Target, a bacterial acyl-CoA-binding protein: MSDLASLFQTAQDEVVKLNDAPDVQTKLKLYALFKQASEGDVSGDRPGAINFVAQAKYDAWAKLKGVSSDGAKQQYIDLVEELKRNDS

Starting binder, a 122-residue nanobody (VHH): QVQLQESGGGLVQAGGSLRLSCAASGNIDSNSPIGWYRQAPGKERELVAGIISDESLKYADSVKGRFTISRDNAKNTVYLQMNSLKPEDTAVYYCAVYQDTRKDLLDFQPYWGQGTQVTVSS

Co-folded model of the target and the binder:
Amino acid sequence: MSDLASLFQTAQDEVVKLNDAPDVQTKLKLYALFKQASEGDVSGDRPGAINFVAQAKYDAWAKLKGVSSDGAKQQYIDLVEELKRNDS
Amino acid sequence: QVQLQESGGGLVQAGGSLRLSCAASGNIDSNSPIGWYRQAPGKERELVAGIISDESLKYADSVKGRFTISRDNAKNTVYLQMNSLKPEDTAVYYCAVYQDTRKDLLDFQPYWGQGTQVTVSS
Repeated sequence: MSDLASLFQTAQDEVVKLNDAPDVQTKLKLYALFKQASEGDVSGDRPGAINFVAQAKYDAWAKLKGVSSDGAKQQYIDLVEELKRNDS
Repeated sequence: QVQLQESGGGLVQAGGSLRLSCAASGNIDSNSPIGWYRQAPGKERELVAGIISDESLKYADSVKGRFTISRDNAKNTVYLQMNSLKPEDTAVYYCAVYQDTRKDLLDFQPYWGQGTQVTVSS
């Protein structure tokens, strides 16, 4: 596993151990970065309005269209490190 | 375990107002997405209004300008102010809270209340 891939996996393990849960916008950003890193650009149909949270997840992922997998991994890692610094 | 109880429903004449409340028991993250839904007889449940975050609100087109969703985190309560009510607003109204049921922060799952009846007479 490359250093970047190892750090990305470590960040995923650490984010679920935070004492203070991130706010919903930060959770959406984490979700979107994970999807971009793992699956690439947004795919599939935008969810219907009844599932407005799923729409928000889709839209957050769509904003990252064109970001490389490695770029998304690095952004994810940086965000988790920021959250760790601010964690109680 | 999160439990939700809606209140404030009832019978009201067209043009009237009602304020629905959804009281939550248990520990609800103040950042959880929340929504009000409704289901009229013979129809599918539809989103009425939702809060993704304090800065991101959604409304069904049929209620824009008439209904306002809000929350009071100190009281662990979500509200739906319904003004200028119409007979077509008659439905059972449900609140939902989207809570992370897994550690990984990627999974938002809804918890539903039992509903409160709103009836708007013409």

The site spans helical target residues, including Val15, Val16, Val24, Lys27, Tyr31, Phe52, Val53 and Lys57, and loop residues such as Pro22 and Ile50. The starting nanobody meets it with all three CDRs and with framework residues Tyr37 and Leu47. Numbering is sequential along each chain, not by an antibody scheme.

All structures and binding outcomes here are computer predictions, not measurements. Each mutant is built on and compared with the running best, and its edits are kept only if it comes out ahead.

## Mutant 1

K103V+L106V alters two CDR3 residues: Lys103 rests on target Val16, while Leu106 lies against target Tyr31 and hydrogen-bonds through its backbone to target Lys57. The mutant outperforms the starting design in silico and becomes the running best.

Val103 covers both Val15 and Val16 of the target, whereas Val106 only grazes target Val53. Binder Thr101 gains a backbone hydrogen bond to target Lys27. Valine plausibly suits the nonpolar patch better than lysine, but neither edit is tested alone.

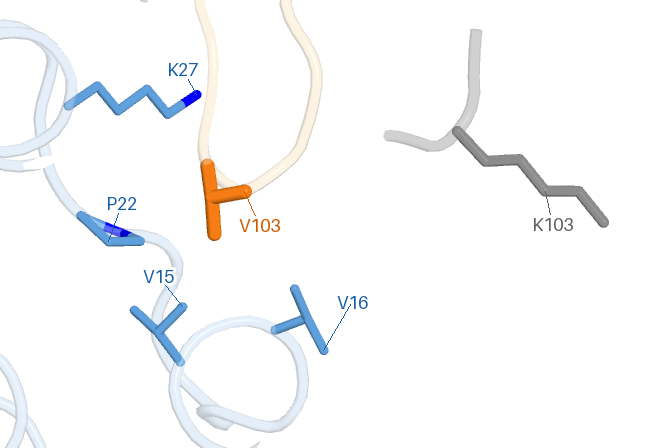
K103V near target Val15, Val16, Pro22 and Lys27, with the old binder laid onto the new pose (old side chain gray, new orange, target blue). In every panel, a dashed line is a polar contact in that particular model; the text counts only contacts that most of the models share.

## Mutant 2

D104N removes the charge from CDR3 Asp104, which forms a salt bridge with target Lys57. The result is expected to be a weaker binder than the running best.

Asn104 finds no lasting partner, and binder Thr101 loses its bond to target Lys27. Since the two side chains are similar in size, the missing charge is the likely cause.

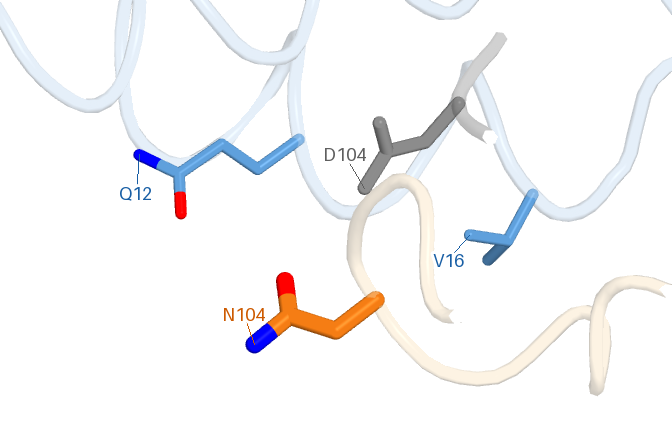
D104N near target Gln12 and Val16, with the old binder laid onto the new pose.

## Mutant 3

K58Y+R102F replaces two basic residues with aromatics. CDR2 Lys58 hydrogen-bonds to target Gln55 and sits near the like charge of target Arg46; CDR3 Arg102 bonds to the backbone of target Leu18 and touches target Ala21. In silico, the mutant underperforms by a wide margin.

Tyr58 meets target Phe52, and Phe102 settles against target Val15, Pro22 and Lys27. Both original hydrogen bonds disappear, as do the links from binder Thr101 and Asp104 to the target's lysines. The added packing apparently cannot repay these polar losses, though the edits' shares are unknown.

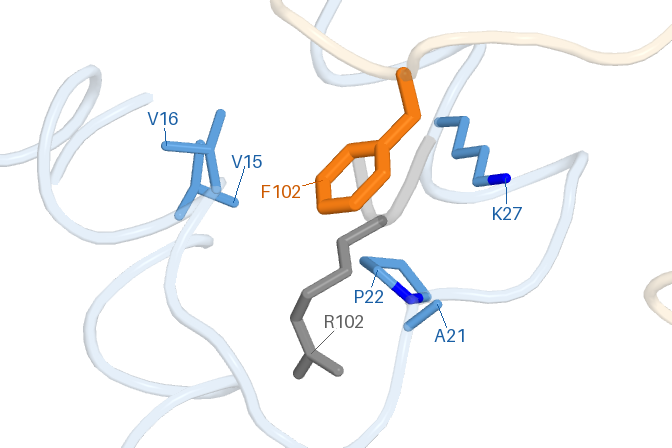
R102F among target Val15, Val16, Ala21, Pro22 and Lys27, with the old binder superposed on the new pose.

## Mutant 4

In I51S+Y98Q, the binder gives up CDR2 Ile51, which only brushes target Phe52, and CDR3 Tyr98, which lies across target Phe52 and Val53. A much weaker binder is expected.

Ser51 remains marginal, and Gln98 holds only target Val53. Binder Asp104 loses its salt bridge, and binder Asp107 lets go of target Asn51 and Val53. Removing a ring from this hydrophobic patch may be costly, but I51S could also unsettle the nanobody's fold.

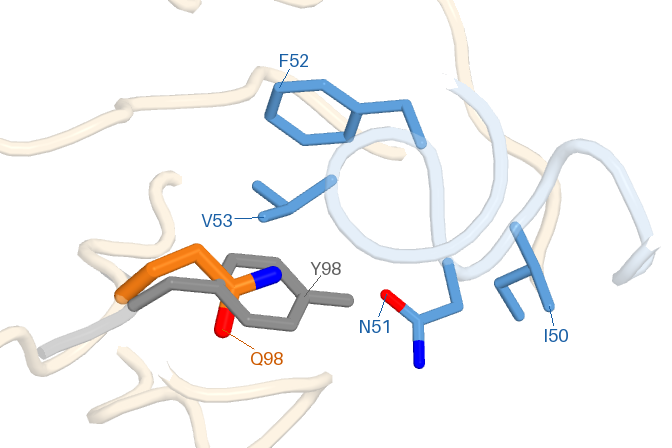
Y98Q beside target Ile50, Asn51, Phe52 and Val53.

## Mutant 5

R102Y changes only binder Arg102, the partner of the target's Leu18 backbone and Ala21. This mutant heavily underperforms the running best in silico.

Tyr102 leans on target Val16 instead, and the Thr101 and Asp104 links from CDR3 again break. An aromatic here is thus enough for a large predicted loss, perhaps because arginine's backbone bond helps position the loop.

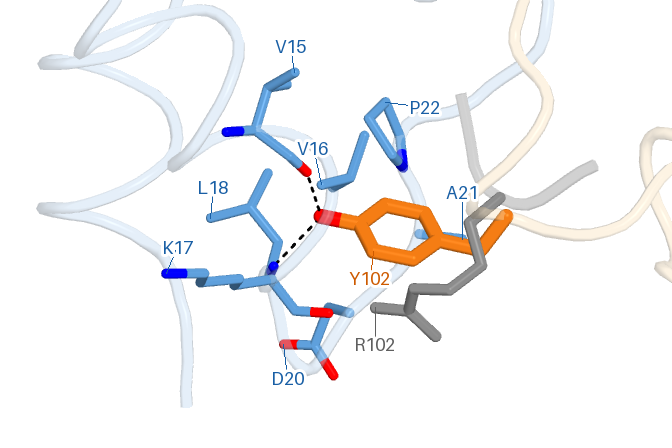
R102Y near target Val15, Val16, Leu18, Ala21 and Pro22.

## Mutant 6

R102S puts a small polar residue in place of the same arginine, which reaches target Leu18 and Ala21. It is expected to be a weaker binder.

Ser102 makes no stable contact, and the same two CDR3 links vanish. All three replacements share that pattern, suggesting that arginine supports this pose. The milder penalty for serine hints that a bulky ring adds a cost of its own.

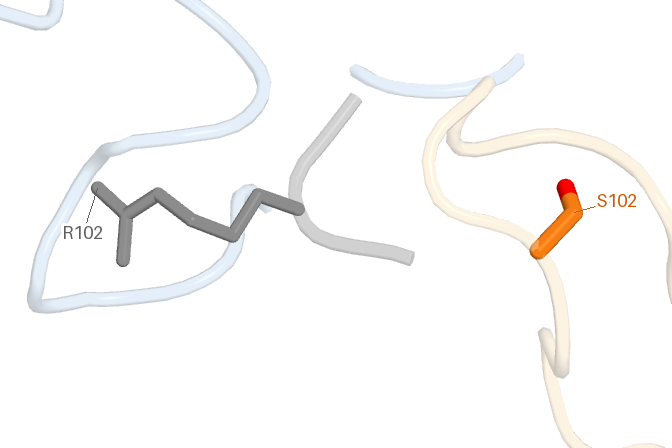
R102S, with the old binder laid onto the new pose and no target residue close enough to draw.

## Mutant 7

I34M+D107H pairs edits in CDR1 and CDR3. Binder Ile34 scarcely reaches target Phe52; binder Asp107 forms a backbone hydrogen bond to target Asn51, touches target Val53 and Ala54, and salt-bridges target Lys57. The mutant outperforms in silico and takes over as the running best.

Met34 stays marginal and His107 has no persistent contact, but the pose shifts. Binder Asp29 gains a salt bridge with target Lys27, binder Pro33 meets target Val24, and binder Ser53 meets target Gln25, while binder Lys58 releases target Gln55. The benefit probably comes from this repositioning and cannot be assigned to either edit.

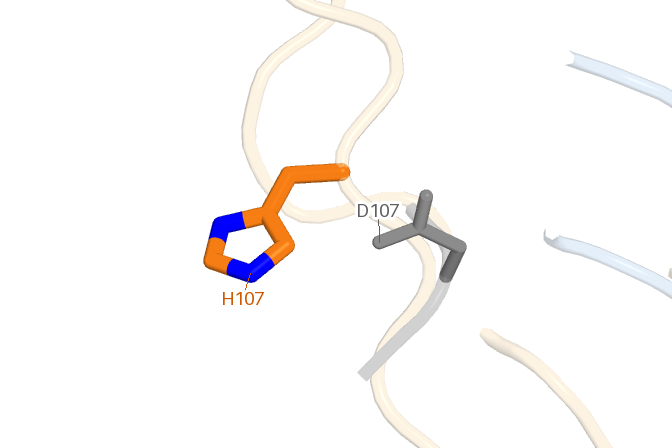
D107H, with the old binder superposed on the new pose and no target residue within drawing range.

## Mutant 8

V106D introduces an acid at binder Val106, which in the current pose packs against target Lys27 and Tyr31 and hydrogen-bonds through its backbone to target Lys57. The expected result is a far weaker binder.

Asp106 only skims target Tyr31 and Lys57, and binder Asp104 leaves target Val16. Despite the nearby positive charges, this spot seems to favor a nonpolar group against the tyrosine ring and the lysine's aliphatic stem.

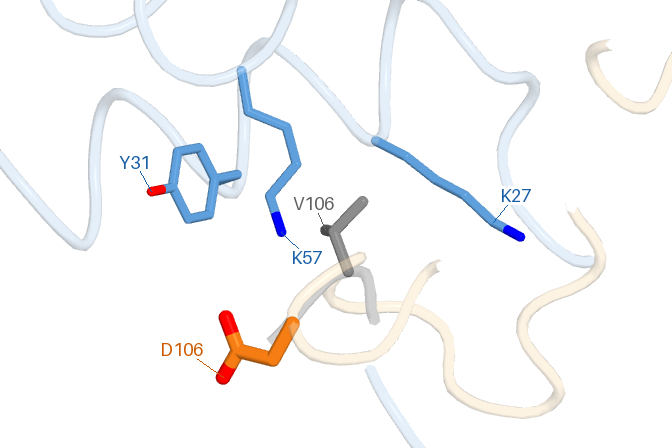
V106D beside target Lys27, Tyr31 and Lys57.

## Mutant 9

L105F+F108D edits CDR3 at Leu105, in faint contact with target Tyr31 and Lys57, and at Phe108, which rests on target Val53. The pair underperforms in silico.

Phe105 packs against both of those neighbors. Asp108 takes up the contacts once made by binder Asp107, including the salt bridge to target Lys57. However, binder Ile52 leaves target Val53 and Ala56, and binder Ser53 loses a hydrogen bond to target Gln25. The CDR3 gains may come at the expense of CDR2.

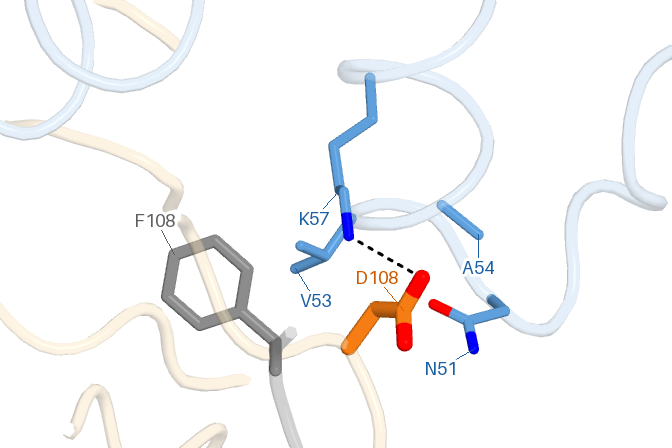
F108D near target Asn51, Val53, Ala54 and Lys57, with the old binder laid onto the new pose.

## Mutant 10

Y98I+V106E replaces binder Tyr98, on target Phe52 and Val53, and binder Val106, on target Lys27 and Tyr31. This design is expected to be a much weaker binder.

Ile98 keeps both partners, while Glu106 trades valine's packing and backbone bond for a salt bridge with target Lys57. Binder Ile52 again slips off target Val53 and Ala56. The loss resembles that of V106D, although the smaller residue at 98 may contribute.

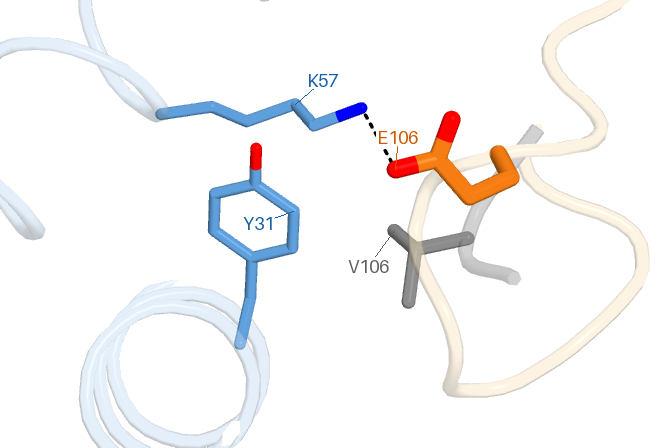
V106E near target Tyr31 and Lys57, with the old binder superposed on the new pose.

## Mutant 11

K58R+Y98V changes two binder residues that touch target Phe52: Lys58, still near target Arg46, and Tyr98, which also covers target Val53. In silico it underperforms severely.

Arg58 gains a hydrogen bond to target Gln55 and a salt bridge with target Asp59, but remains close to Arg46. Val98 retains only target Val53. Neither new residue packs on Phe52, which may outweigh the polar gains; the edits are not separated.

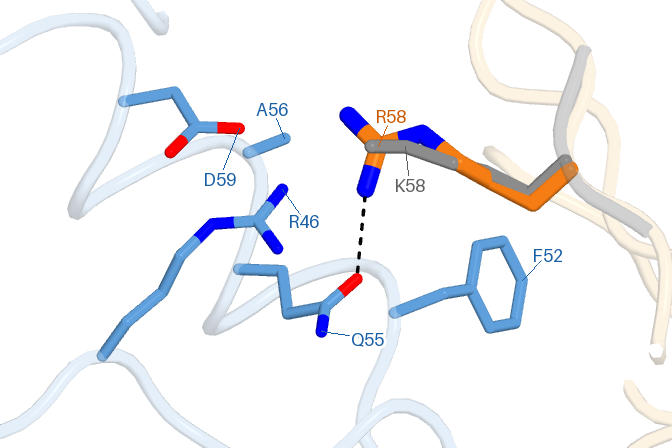
K58R among target Arg46, Phe52, Gln55, Ala56 and Asp59.

## Mutant 12

N31D adds a charge at CDR1 Asn31, which makes only glancing contact with target Val24. The mutant is expected to be a stronger binder and is carried forward as the running best.

Asp31 packs against target Val24 and hydrogen-bonds to its backbone, with no other contacts changing. A carboxylate is a good acceptor for an exposed backbone amide, which likely explains the gain.

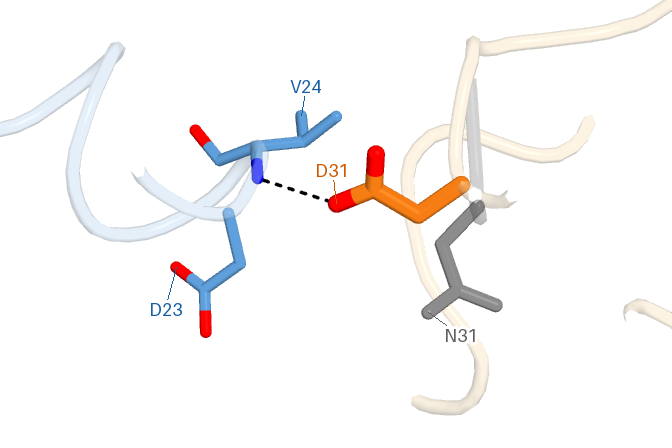
N31D beside target Asp23 and Val24.

## Mutant 13

S32A+V106D alters CDR1 Ser32, at the fringe of target Val24, along with binder Val106 on target Lys27 and Tyr31. It underperforms the running best sharply in silico.

Ala32 has no steady partner. Asp106 salt-bridges target Lys57, and the backbone bond to that lysine passes to binder Leu105. Given mutant 8, the loss of valine's packing is probably sufficient explanation.

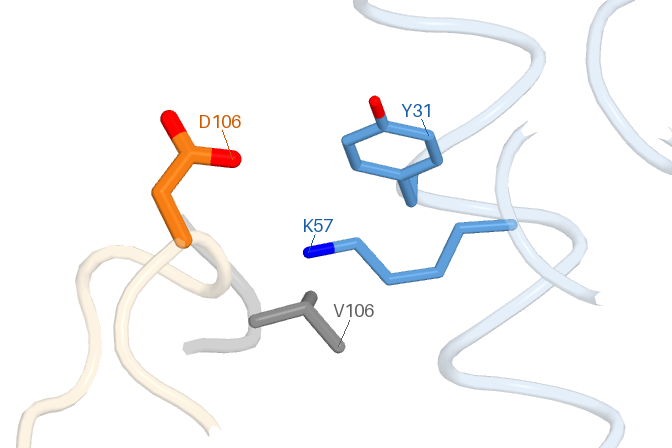
V106D near target Tyr31 and Lys57, with the old binder laid onto the new pose.

## Mutant 14

V106E is now made alone, removing the binder valine that contacts target Lys27, Tyr31 and Lys57. A considerably weaker binder is expected.

Glu106 hardly reaches target Tyr31, Lys35 or Lys57, and binder Asp100 stops packing against target Lys27. The longer acid appears no better suited than aspartate, and it incurs a large penalty without any edit at 98.

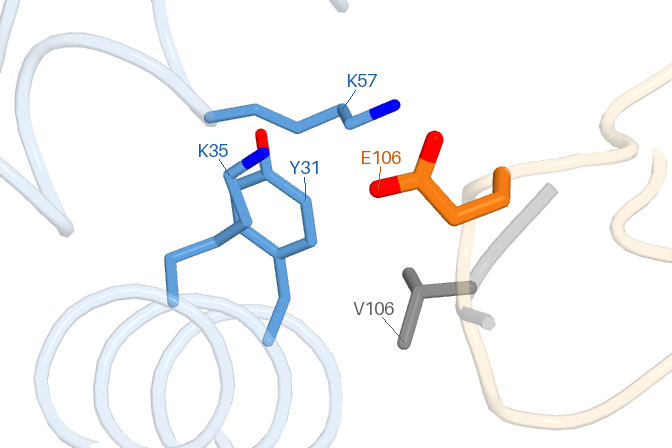
V106E near target Tyr31, Lys35 and Lys57, with the old binder superposed on the new pose.

## Mutant 15

L105G strips the side chain from binder Leu105, which lightly brushes target Tyr31 and Lys57. The mutant underperforms in silico.

Gly105 makes no lasting contact, and nothing else changes, so the contacts explain little. Glycine may leave the loop too flexible next to binder Val106.

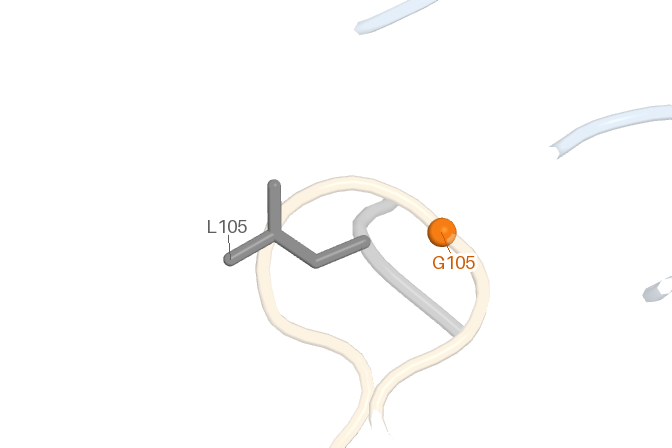
L105G, with no target residue close enough to draw.

## Mutant 16

K58R+F108D combines edits at binder Lys58, on target Phe52 and near target Arg46, and binder Phe108, on target Val53. The combination is expected to be a far weaker binder.

Both new residues keep those packing partners, but binder Asp100 loses its packing and salt bridge with target Lys27, and binder Asp104 leaves target Val16. A disturbed CDR3 is a plausible cause, though neither edit is ever tested alone.

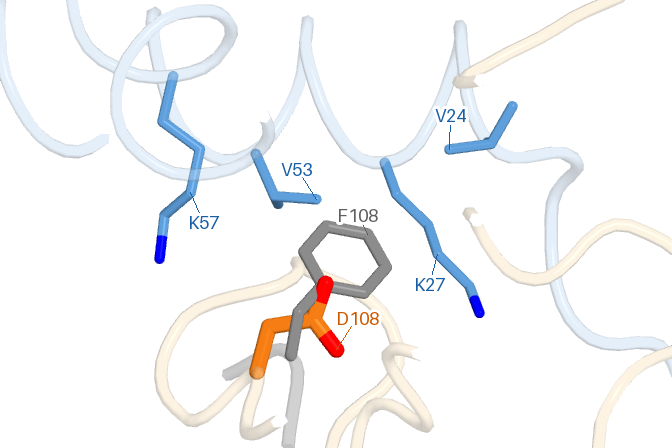
F108D near target Val24, Lys27, Val53 and Lys57.

## Mutant 17

V106D returns as a single edit, this time with binder Asp31 present, replacing the valine seated on target Lys27 and Tyr31. It greatly underperforms in silico.

The contacts change as in mutant 13, so S32A is not needed for that loss. Even with a salt bridge to target Lys57, an acid seems unable to replace the nonpolar packing.

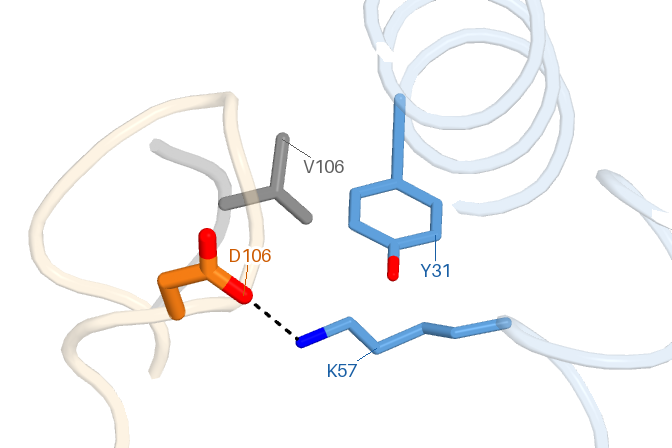
V106D beside target Tyr31 and Lys57, with the old binder laid onto the new pose.

## Mutant 18

D104N+P110T edits binder Asp104, which in this pose rests on target Val16, and binder Pro110, which has no stable target contact. The expectation is a weaker binder.

Asn104 barely reaches target Val16, Thr110 stays out of contact, and binder Val103 leaves target Pro22. Here Asp104 has no salt bridge to lose, so its charge may help more generally, perhaps by shaping the loop. Removing the proline could also loosen CDR3.

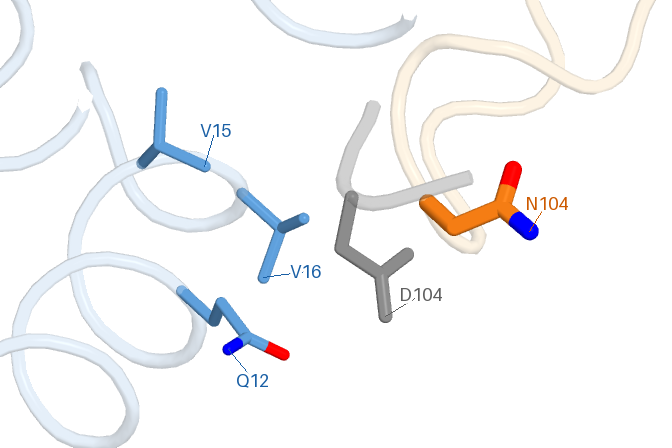
D104N near target Gln12, Val15 and Val16.

## Mutant 19

S56D places an acid at CDR2 Ser56, in slight contact with target Gln25. The mutant performs about equally in silico, and the edit is not kept.

Asp56 is just as peripheral. Binder Lys58 no longer lies near target Arg46, but easing that like-charge pairing brings no evident benefit.

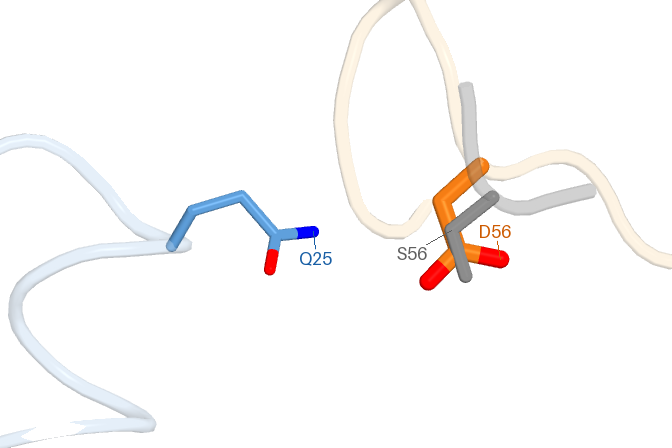
S56D beside target Gln25.

## Final design and target preferences

The best design overall is mutant 12, carrying N31D+I34M+K103V+L106V+D107H. It is expected to be a much stronger binder than the start, and its modelled interface is confident.

Final sequence: QVQLQESGGGLVQAGGSLRLSCAASGNIDSDSPMGWYRQAPGKERELVAGIISDESLKYADSVKGRFTISRDNAKNTVYLQMNSLKPEDTAVYYCAVYQDTRVDLVHFQPYWGQGTQVTVSS

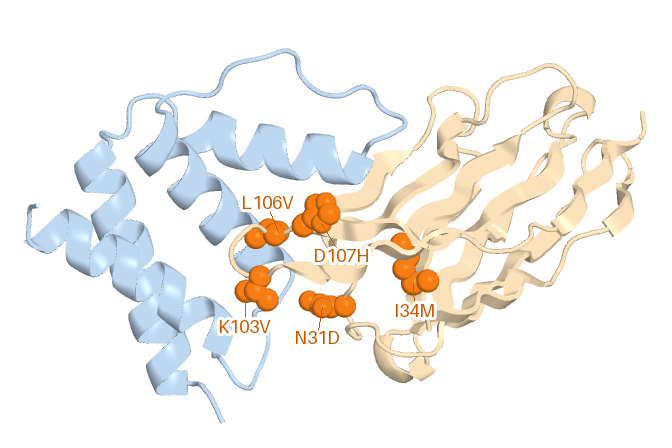
The final complex, with the target pale blue, the binder pale orange and side chains that differ from the start as orange spheres.

The predictions favor broad hydrophobic cover of target Ile50, Phe52 and Val53, supplied by binder Pro33, Tyr37, Leu47, Ile52, Tyr98 and Phe108. Every mutant replacing Tyr98 or Phe108 fares worse, although always with a second edit. Small nonpolar residues suit CDR3, with binder Val103 on target Val15 and Pro22, and binder Val106 on target Lys27 and Tyr31.

Polar contacts border this core. Binder Asp29 and Asp100 pair with target Lys27, binder Asp31 bonds to the target's Val24 backbone, and binder Ser53 bonds to target Gln25. Target Lys57 is held by the backbone of binder Val106.

The predictions disfavor acids at binder position 106 most consistently, even when they form a salt bridge. They also argue against glycine at 105, asparagine at 104 and, at least in the earlier pose, replacing Arg102, especially with an aromatic. Overall, they favor adding polar contacts at the rim while leaving the nonpolar packing intact.